# A nanobody against a staphylococcal sigma factor

The target was a sigma factor from Staphylococcus, possibly a single domain of it.

Target sequence: MLQRTNHQEPTPVSKSTWQDIHFLIDLLEKLQPHILKCLNHFSIHPDDKEDLQQEIFFKLFKALRQFDFSKEIPLAHYVNRTIKNAKNDYIRKKLADLRRQRLLENEMLISVQMLRQARQTDEIILKKKH

Starting nanobody, numbered sequentially along the chain: QVQLVESGGGLVQAGGSLRLSCAASESISSFLGIGWFRQAPGPEREFVATIRLRGGRTYYRNSVKGRFTISRDNAKNTVYLQMNNMKPEDTAVYYCAALTLDSDGLTLRYSYWGQGTQVTVSS

Predicted complex (target, then binder):
Amino acid sequence: MLQRTNHQEPTPVSKSTWQDIHFLIDLLEKLQPHILKCLNHFSIHPDDKEDLQQEIFFKLFKALRQFDFSKEIPLAHYVNRTIKNAKNDYIRKKLADLRRQRLLENEMLISVQMLRQARQTDEIILKKKH
Amino acid sequence: QVQLVESGGGLVQAGGSLRLSCAASESISSFLGIGWFRQAPGPEREFVATIRLRGGRTYYRNSVKGRFTISRDNAKNTVYLQMNNMKPEDTAVYYCAALTLDSDGLTLRYSYWGQGTQVTVSS
Repeated sequence: MLQRTNHQEPTPVSKSTWQDIHFLIDLLEKLQPHILKCLNHFSIHPDDKEDLQQEIFFKLFKALRQFDFSKEIPLAHYVNRTIKNAKNDYIRKKLADLRRQRLLENEMLISVQMLRQARQTDEIILKKKH
Repeated sequence: QVQLVESGGGLVQAGGSLRLSCAASESISSFLGIGWFRQAPGPEREFVATIRLRGGRTYYRNSVKGRFTISRDNAKNTVYLQMNNMKPEDTAVYYCAALTLDSDGLTLRYSYWGQGTQVTVSS
């Protein structure tokens, strides 16, 4: 087994290989119909869909640049796991945003109640001077 | 239906040159790449060279580096393999194949193959 000769045996390229950027973009473009199909079957706000699609694109770009594309490669497990993880991240982020929004609404409501109470107190003070 | 047709094979003396052509029935820009493979007597086809059709990056088997050059002509939907300083061990049936993304399995695969062209190098 000749592991040290770069000239005679195509060895698996490790994580240190920077792949042809043009090839990776071409591959990612061909993966977009599958990614879009997965996102269309996922409950996602329409305003967020393009952002999530872009996030998945970048995650796949970083991961796929490490592969040895001189060989045939089954990508399904990796692509689908990346999509699944991105969907889960989206759900967690959305729930956190909703909790934060509810907290802000409660603080605003408390502030309005405090202003109303301060006005009522001021009106009572004014009536007593009379 | 995608079809690939090789041509340019034949008999050549050691040290000689041949140019193989791989003509595609549709635009080669629809593929991720086109590669050349060869089969001498034996069980497996051997990788020779490949070209990434976007960007034009090329890769070669080590034993052919400096002797073989893969290139393309997009207007003719054709990929070429220029083989110089040929040796008897280059004798084989040469195949071209198109690299695609198999949408059913999301697999990078050489999905379309030509019928092959015989190259014979005499000593």

Every structure and binding effect described here was predicted by computation, not measured.

## The CDR3 loop

The predicted affinity of the L108F/Y110K mutant came out behind that of the starting design. Binder Leu108 had nestled among target Phe23, Leu27, Phe69, Ile73 and Leu75, while binder Tyr110 had hydrogen-bonded to target Glu72 through a backbone atom. The mutant had no reliable pose. Phenylalanine may have crowded the hydrophobic patch, but either swap could have been responsible.

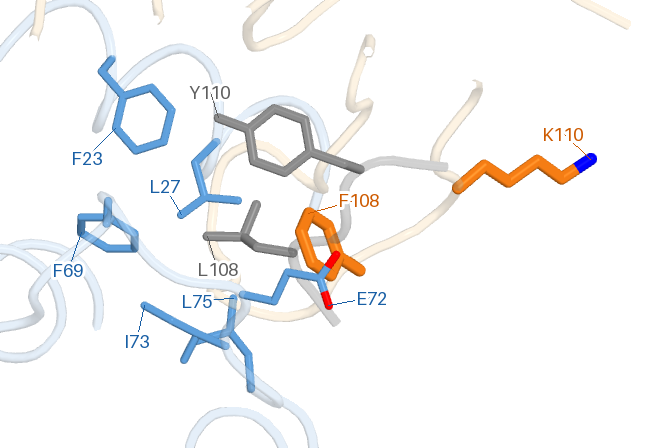
L108F/Y110K laid onto the earlier pose near target Phe23, Leu27, Phe69, Glu72, Ile73 and Leu75, with old side chains gray, new ones orange and target residues blue. The close-ups each come from a single predicted structure, whose polar contacts are dashed; some don't hold up in repeat predictions, and the text doesn't count them.

When G105D/L108I was introduced, the computed verdict was an improvement, and both swaps were carried forward. Binder Ile108 still touched target Leu27, Phe69 and Leu75 and kept the backbone hydrogen bond to Ile73, but no longer packed against Phe23 or Ile73. Binder Asp105, like the glycine before it, only grazed target Ala76. The pose shifted, bringing binder Arg52 against target Phe69 and binder Thr107 against target Glu72. Neither swap could be credited alone.

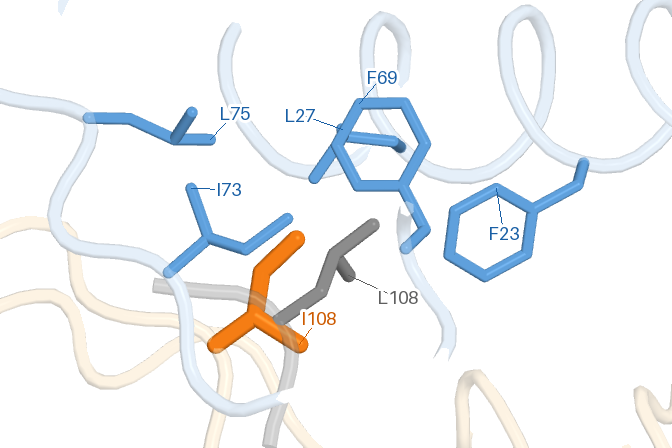
L108I beside target Phe23, Leu27, Phe69, Ile73 and Leu75.

## CDR1, CDR2 and the helix around target Phe23

For R54Y/L101M, the prediction was that binding deteriorated sharply relative to the best design so far. Binder Arg54 had lain against target His22 and Asp26 and formed a salt bridge with Glu29, while binder Leu101 had covered target Leu27, Lys30 and Leu31. No dependable pose remained. Losing a positive charge beside acidic residues was a plausible cause, though the more flexible methionine might also have contributed.

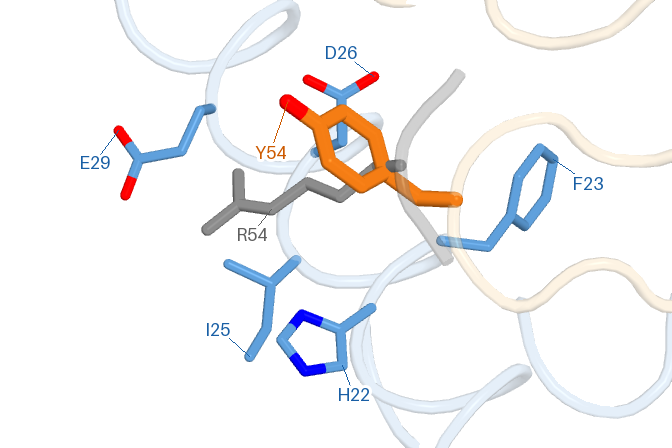
R54Y beside target His22, Phe23, Ile25, Asp26 and Glu29.

The modelled effect of L32V on binding was a large reduction. Binder Leu32, in CDR1, had rested on target Phe23, Asp26, Leu27 and Lys30, which span successive turns of a helix. With valine, the complex could not be placed with confidence. Valine is also hydrophobic, but shorter and branched nearer the backbone, suggesting that this site needed leucine's reach and shape.

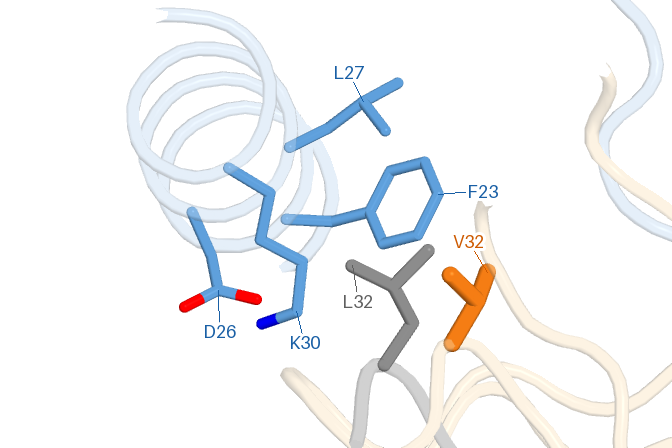
L32V beside target Phe23, Asp26, Leu27 and Lys30.

Given L53I/S111N, the binder was expected to bind better, and this mutant became the best design so far. Neither position, in CDR2 and CDR3 respectively, touched the target consistently before or after. Elsewhere, binder Ser29 gained a backbone hydrogen bond to target Lys30, and binder Arg52 lost its packing on target Phe69. These contacts did not clearly explain the gain.

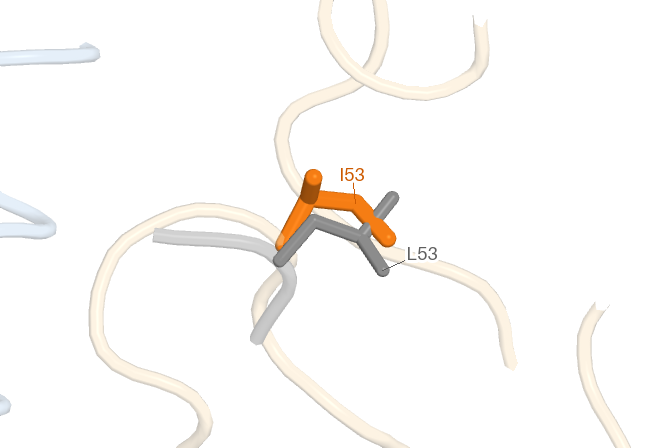
L53I, with no target residue close enough to be drawn.

With L32N/D105E present, the binder's predicted hold loosened greatly. Binder Leu32 had covered target Phe23, Asp26, Leu27 and Lys30, whereas binder Asp105 had merely brushed target Ala76. The mutant yielded no trustworthy pose. A polar amide on a largely nonpolar surface seemed the likelier culprit, although the swaps were not separated.

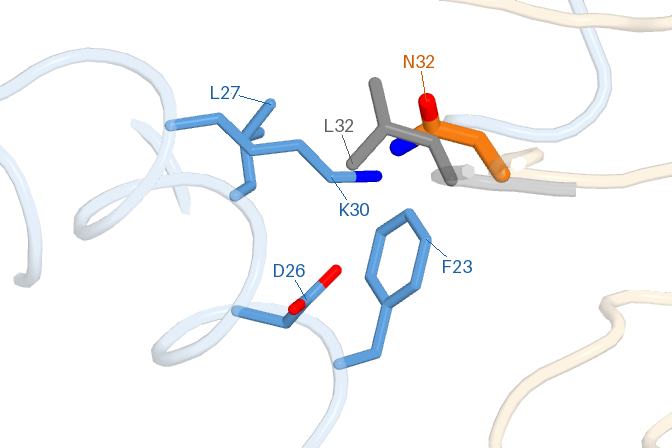
L32N beside target Phe23, Asp26, Leu27 and Lys30.

## The target loops around Asp20 and Phe69

The computed affinity of the R52A mutant came out far ahead of the best design so far, and the swap was kept. Binder Arg52, in CDR2, had packed on target Phe23 and hydrogen-bonded to the backbone of Phe69; alanine retained only the Phe23 contact. Binder framework residue Phe47 now met target Phe69 and Ser70, and binder Tyr59 hydrogen-bonded to target Asp20. Binder Ser29 lost its bond to target Lys30, and binder Gly55 and Arg57 let go of target Gln19. The long arginine had probably held neighbouring surfaces apart, costing more than its own hydrogen bond was worth.

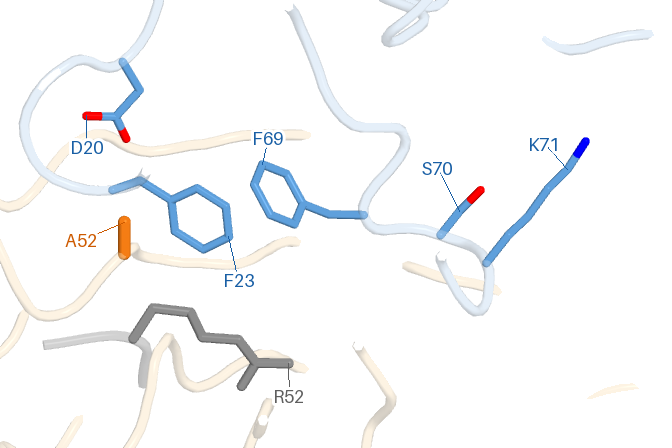
R52A amid target Asp20, Phe23, Phe69, Ser70 and Lys71.

When Y110L was introduced, the predicted verdict was severe impairment. By this stage binder Tyr110, in CDR3, was hydrogen-bonding to the backbone of target Phe69. Leucine has no hydroxyl to make that bond, and the mutant had no convincing pose. The loss of the bond, the aromatic ring or both may have unsettled the loop.

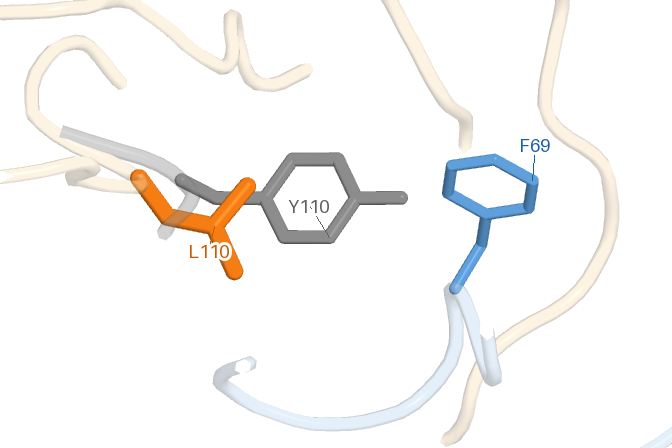
Y110L laid onto the earlier pose beside target Phe69.

For R57S/I108L, modelled binding held about steady, and the swaps were not adopted. Binder Ser57 kept arginine's packing on target Trp18 and Asp20 and added backbone and side-chain hydrogen bonds to Asp20, while binder Tyr59 lost its own bond to that aspartate. Binder Leu108 preserved isoleucine's contacts with target Leu27, Phe67, Ile73 and Leu75, including the backbone bond, but not with Phe23. Gains and losses may have cancelled.

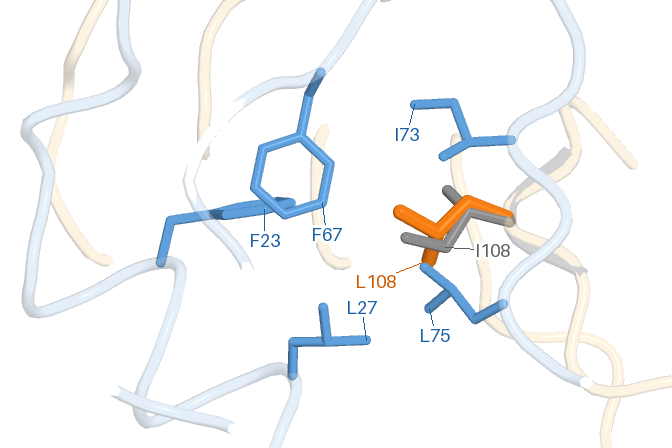
I108L beside target Phe23, Leu27, Phe67, Ile73 and Leu75.

## The helix face from target His22 to Lys30

The predicted effect of L32Y/A52Y, judged against the best design so far, was a steep reduction in binding. Binder Leu32 and Ala52 had both touched target Phe23, with Leu32 also reaching Asp26, Leu27 and Lys30. No credible pose emerged with the tyrosines. Their rings probably overfilled the space around Phe23, though either might have sufficed.

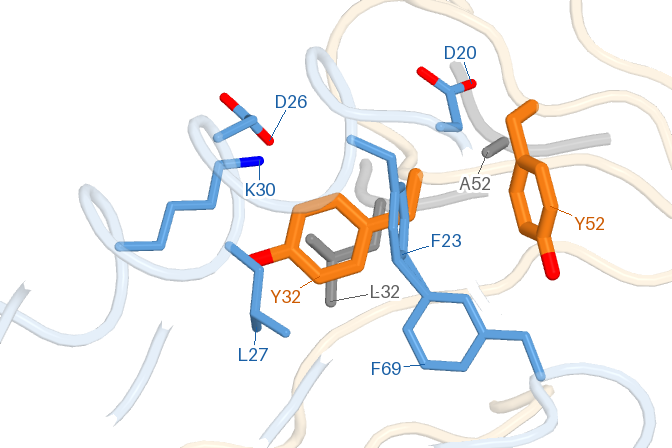
L32Y/A52Y near target Asp20, Phe23, Asp26, Leu27, Lys30 and Phe69.

Given A52K/R54H, the binder was expected to bind much worse. Binder Lys52 touched target Phe69 as well as Phe23. Binder His54 kept packing on target Asp26 but lost arginine's His22 contact and its salt bridges with Asp26 and Glu29. The pose moved: binder Ile108 reached target Phe69, while the Phe47 and Tyr59 contacts gained with R52A disappeared. That reversal suggested renewed crowding at binder position 52, although the mostly uncharged histidine could have shared the blame.

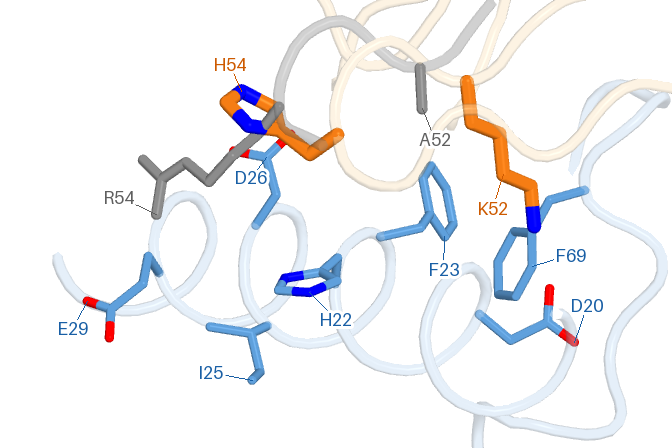
A52K/R54H near target Asp20, His22, Phe23, Asp26, Glu29 and Phe69.

With L32N/R54E present, the computed hold on the target loosened drastically. The swaps removed binder Leu32 from the surface around target Phe23 and Leu27 and reversed the charge that had paired with target Asp26 and Glu29. No pose could be assigned confidently. Poorer packing and charge repulsion were both plausible, and their shares were unknown.

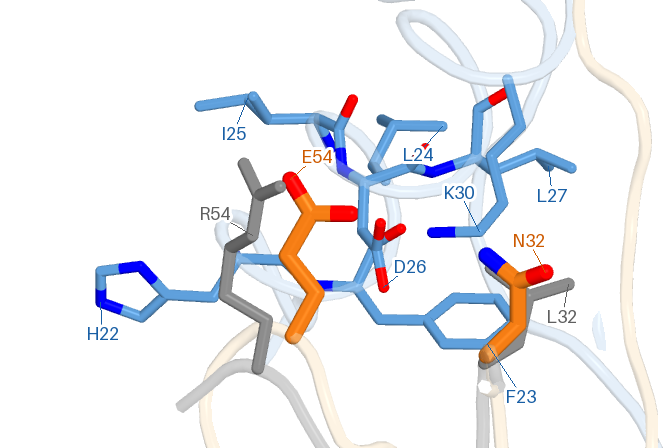
L32N/R54E laid onto the earlier pose near target His22, Phe23, Asp26, Leu27 and Lys30.

The predicted affinity of the G55L mutant came out behind the best design so far. Binder Gly55, in CDR2, had hardly reached target His22. Leucine packed against it, but binder Arg54 lost its own His22 contact. The added bulk apparently displaced a neighbour, and the loop may also have needed glycine's backbone freedom.

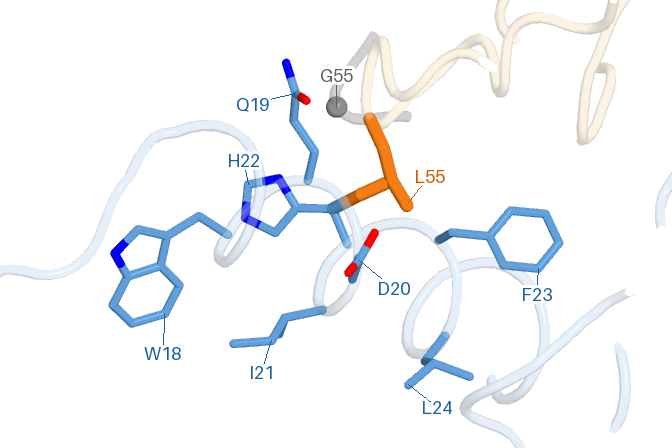
G55L near target Trp18, Gln19, Asp20, His22 and Phe23.

When R54K was introduced, the modelled verdict was essentially no change, so arginine stayed. Binder Lys54 still packed on target His22 and Asp26, but formed no salt bridges with Asp26 or Glu29. Those particular pairings therefore appeared dispensable; a long, positive side chain near the acidic patch may have been enough.

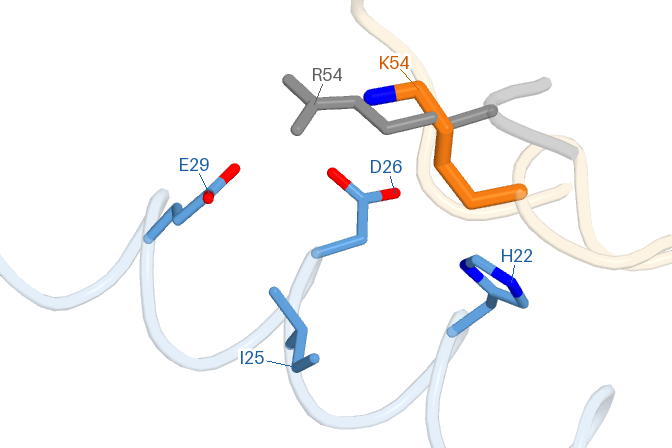
R54K beside target His22, Ile25, Asp26 and Glu29.

For S30T/L32P, the prediction was that binding deteriorated, and the mutant was set aside. Binder Thr30 made a backbone hydrogen bond to target Lys30, which serine had only skimmed, and binder Pro32 touched the same target residues as leucine. Binder Phe47 gained contact with target Val13, and binder Arg57 a backbone bond to target Asp20. However, binder Tyr59 lost its bond to Asp20, and binder Leu101 left target Leu27. Proline's short, rigid ring may have fitted less well, though its effect was not isolated.

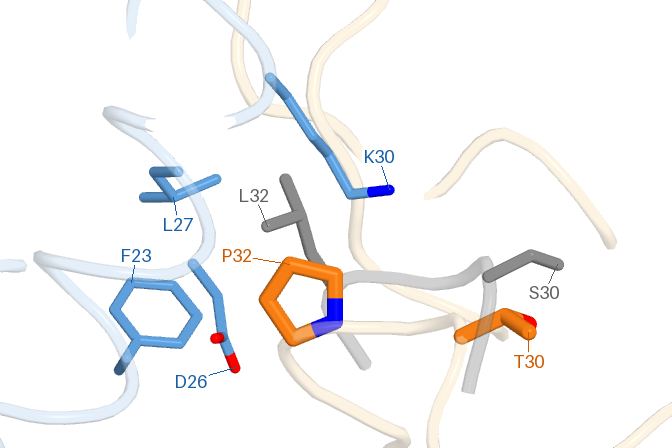
S30T/L32P beside target Phe23, Asp26, Leu27 and Lys30.

## The whole interface

The best design overall carried R52A/L53I/G105D/L108I/S111N. It had a confidently modelled interface and was predicted to bind far better than the starting nanobody.

Final sequence: QVQLVESGGGLVQAGGSLRLSCAASESISSFLGIGWFRQAPGPEREFVATIAIRGGRTYYRNSVKGRFTISRDNAKNTVYLQMNNMKPEDTAVYYCAALTLDSDDLTIRYNYWGQGTQVTVSS

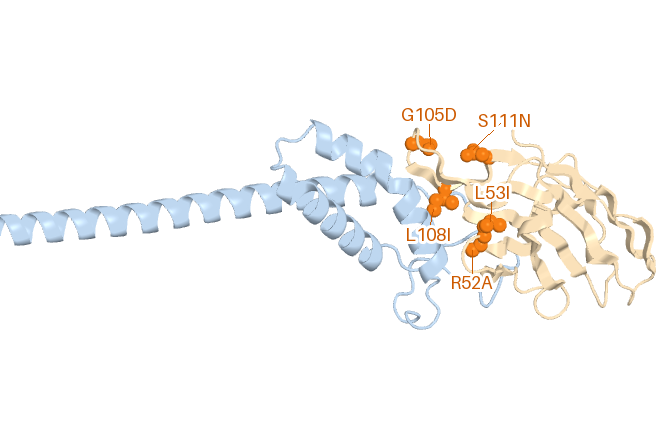
The final complex, with the target pale blue, the binder pale orange and side chains that differ from the start shown as orange spheres.

The predictions favored aliphatic side chains over the target's hydrophobic surface around Phe23, Leu27 and Leu75. On the binder, that meant leucine at 32 and isoleucine or leucine at 108, supported by Leu99, Leu101 and Leu106, whose individual importance went untested. The backbones of binder residues 106 and 108 hydrogen-bonded to those of target Leu75 and Ile73.

Around this core, the models preferred a small alanine at binder position 52, which apparently let Phe47 and Tyr59 reach the target's loops. They also favored arginine or lysine at 54 near target Asp26 and Glu29, glycine at 55, and tyrosine at 110 against the backbone of target Phe69. Single swaps argued against shortening Leu32, enlarging Gly55, keeping arginine at 52 or replacing Tyr110 with leucine. Paired swaps cautioned, less decisively, against aromatic bulk at 32, 52 or 108, asparagine or proline at 32, and losing the positive charge at 54.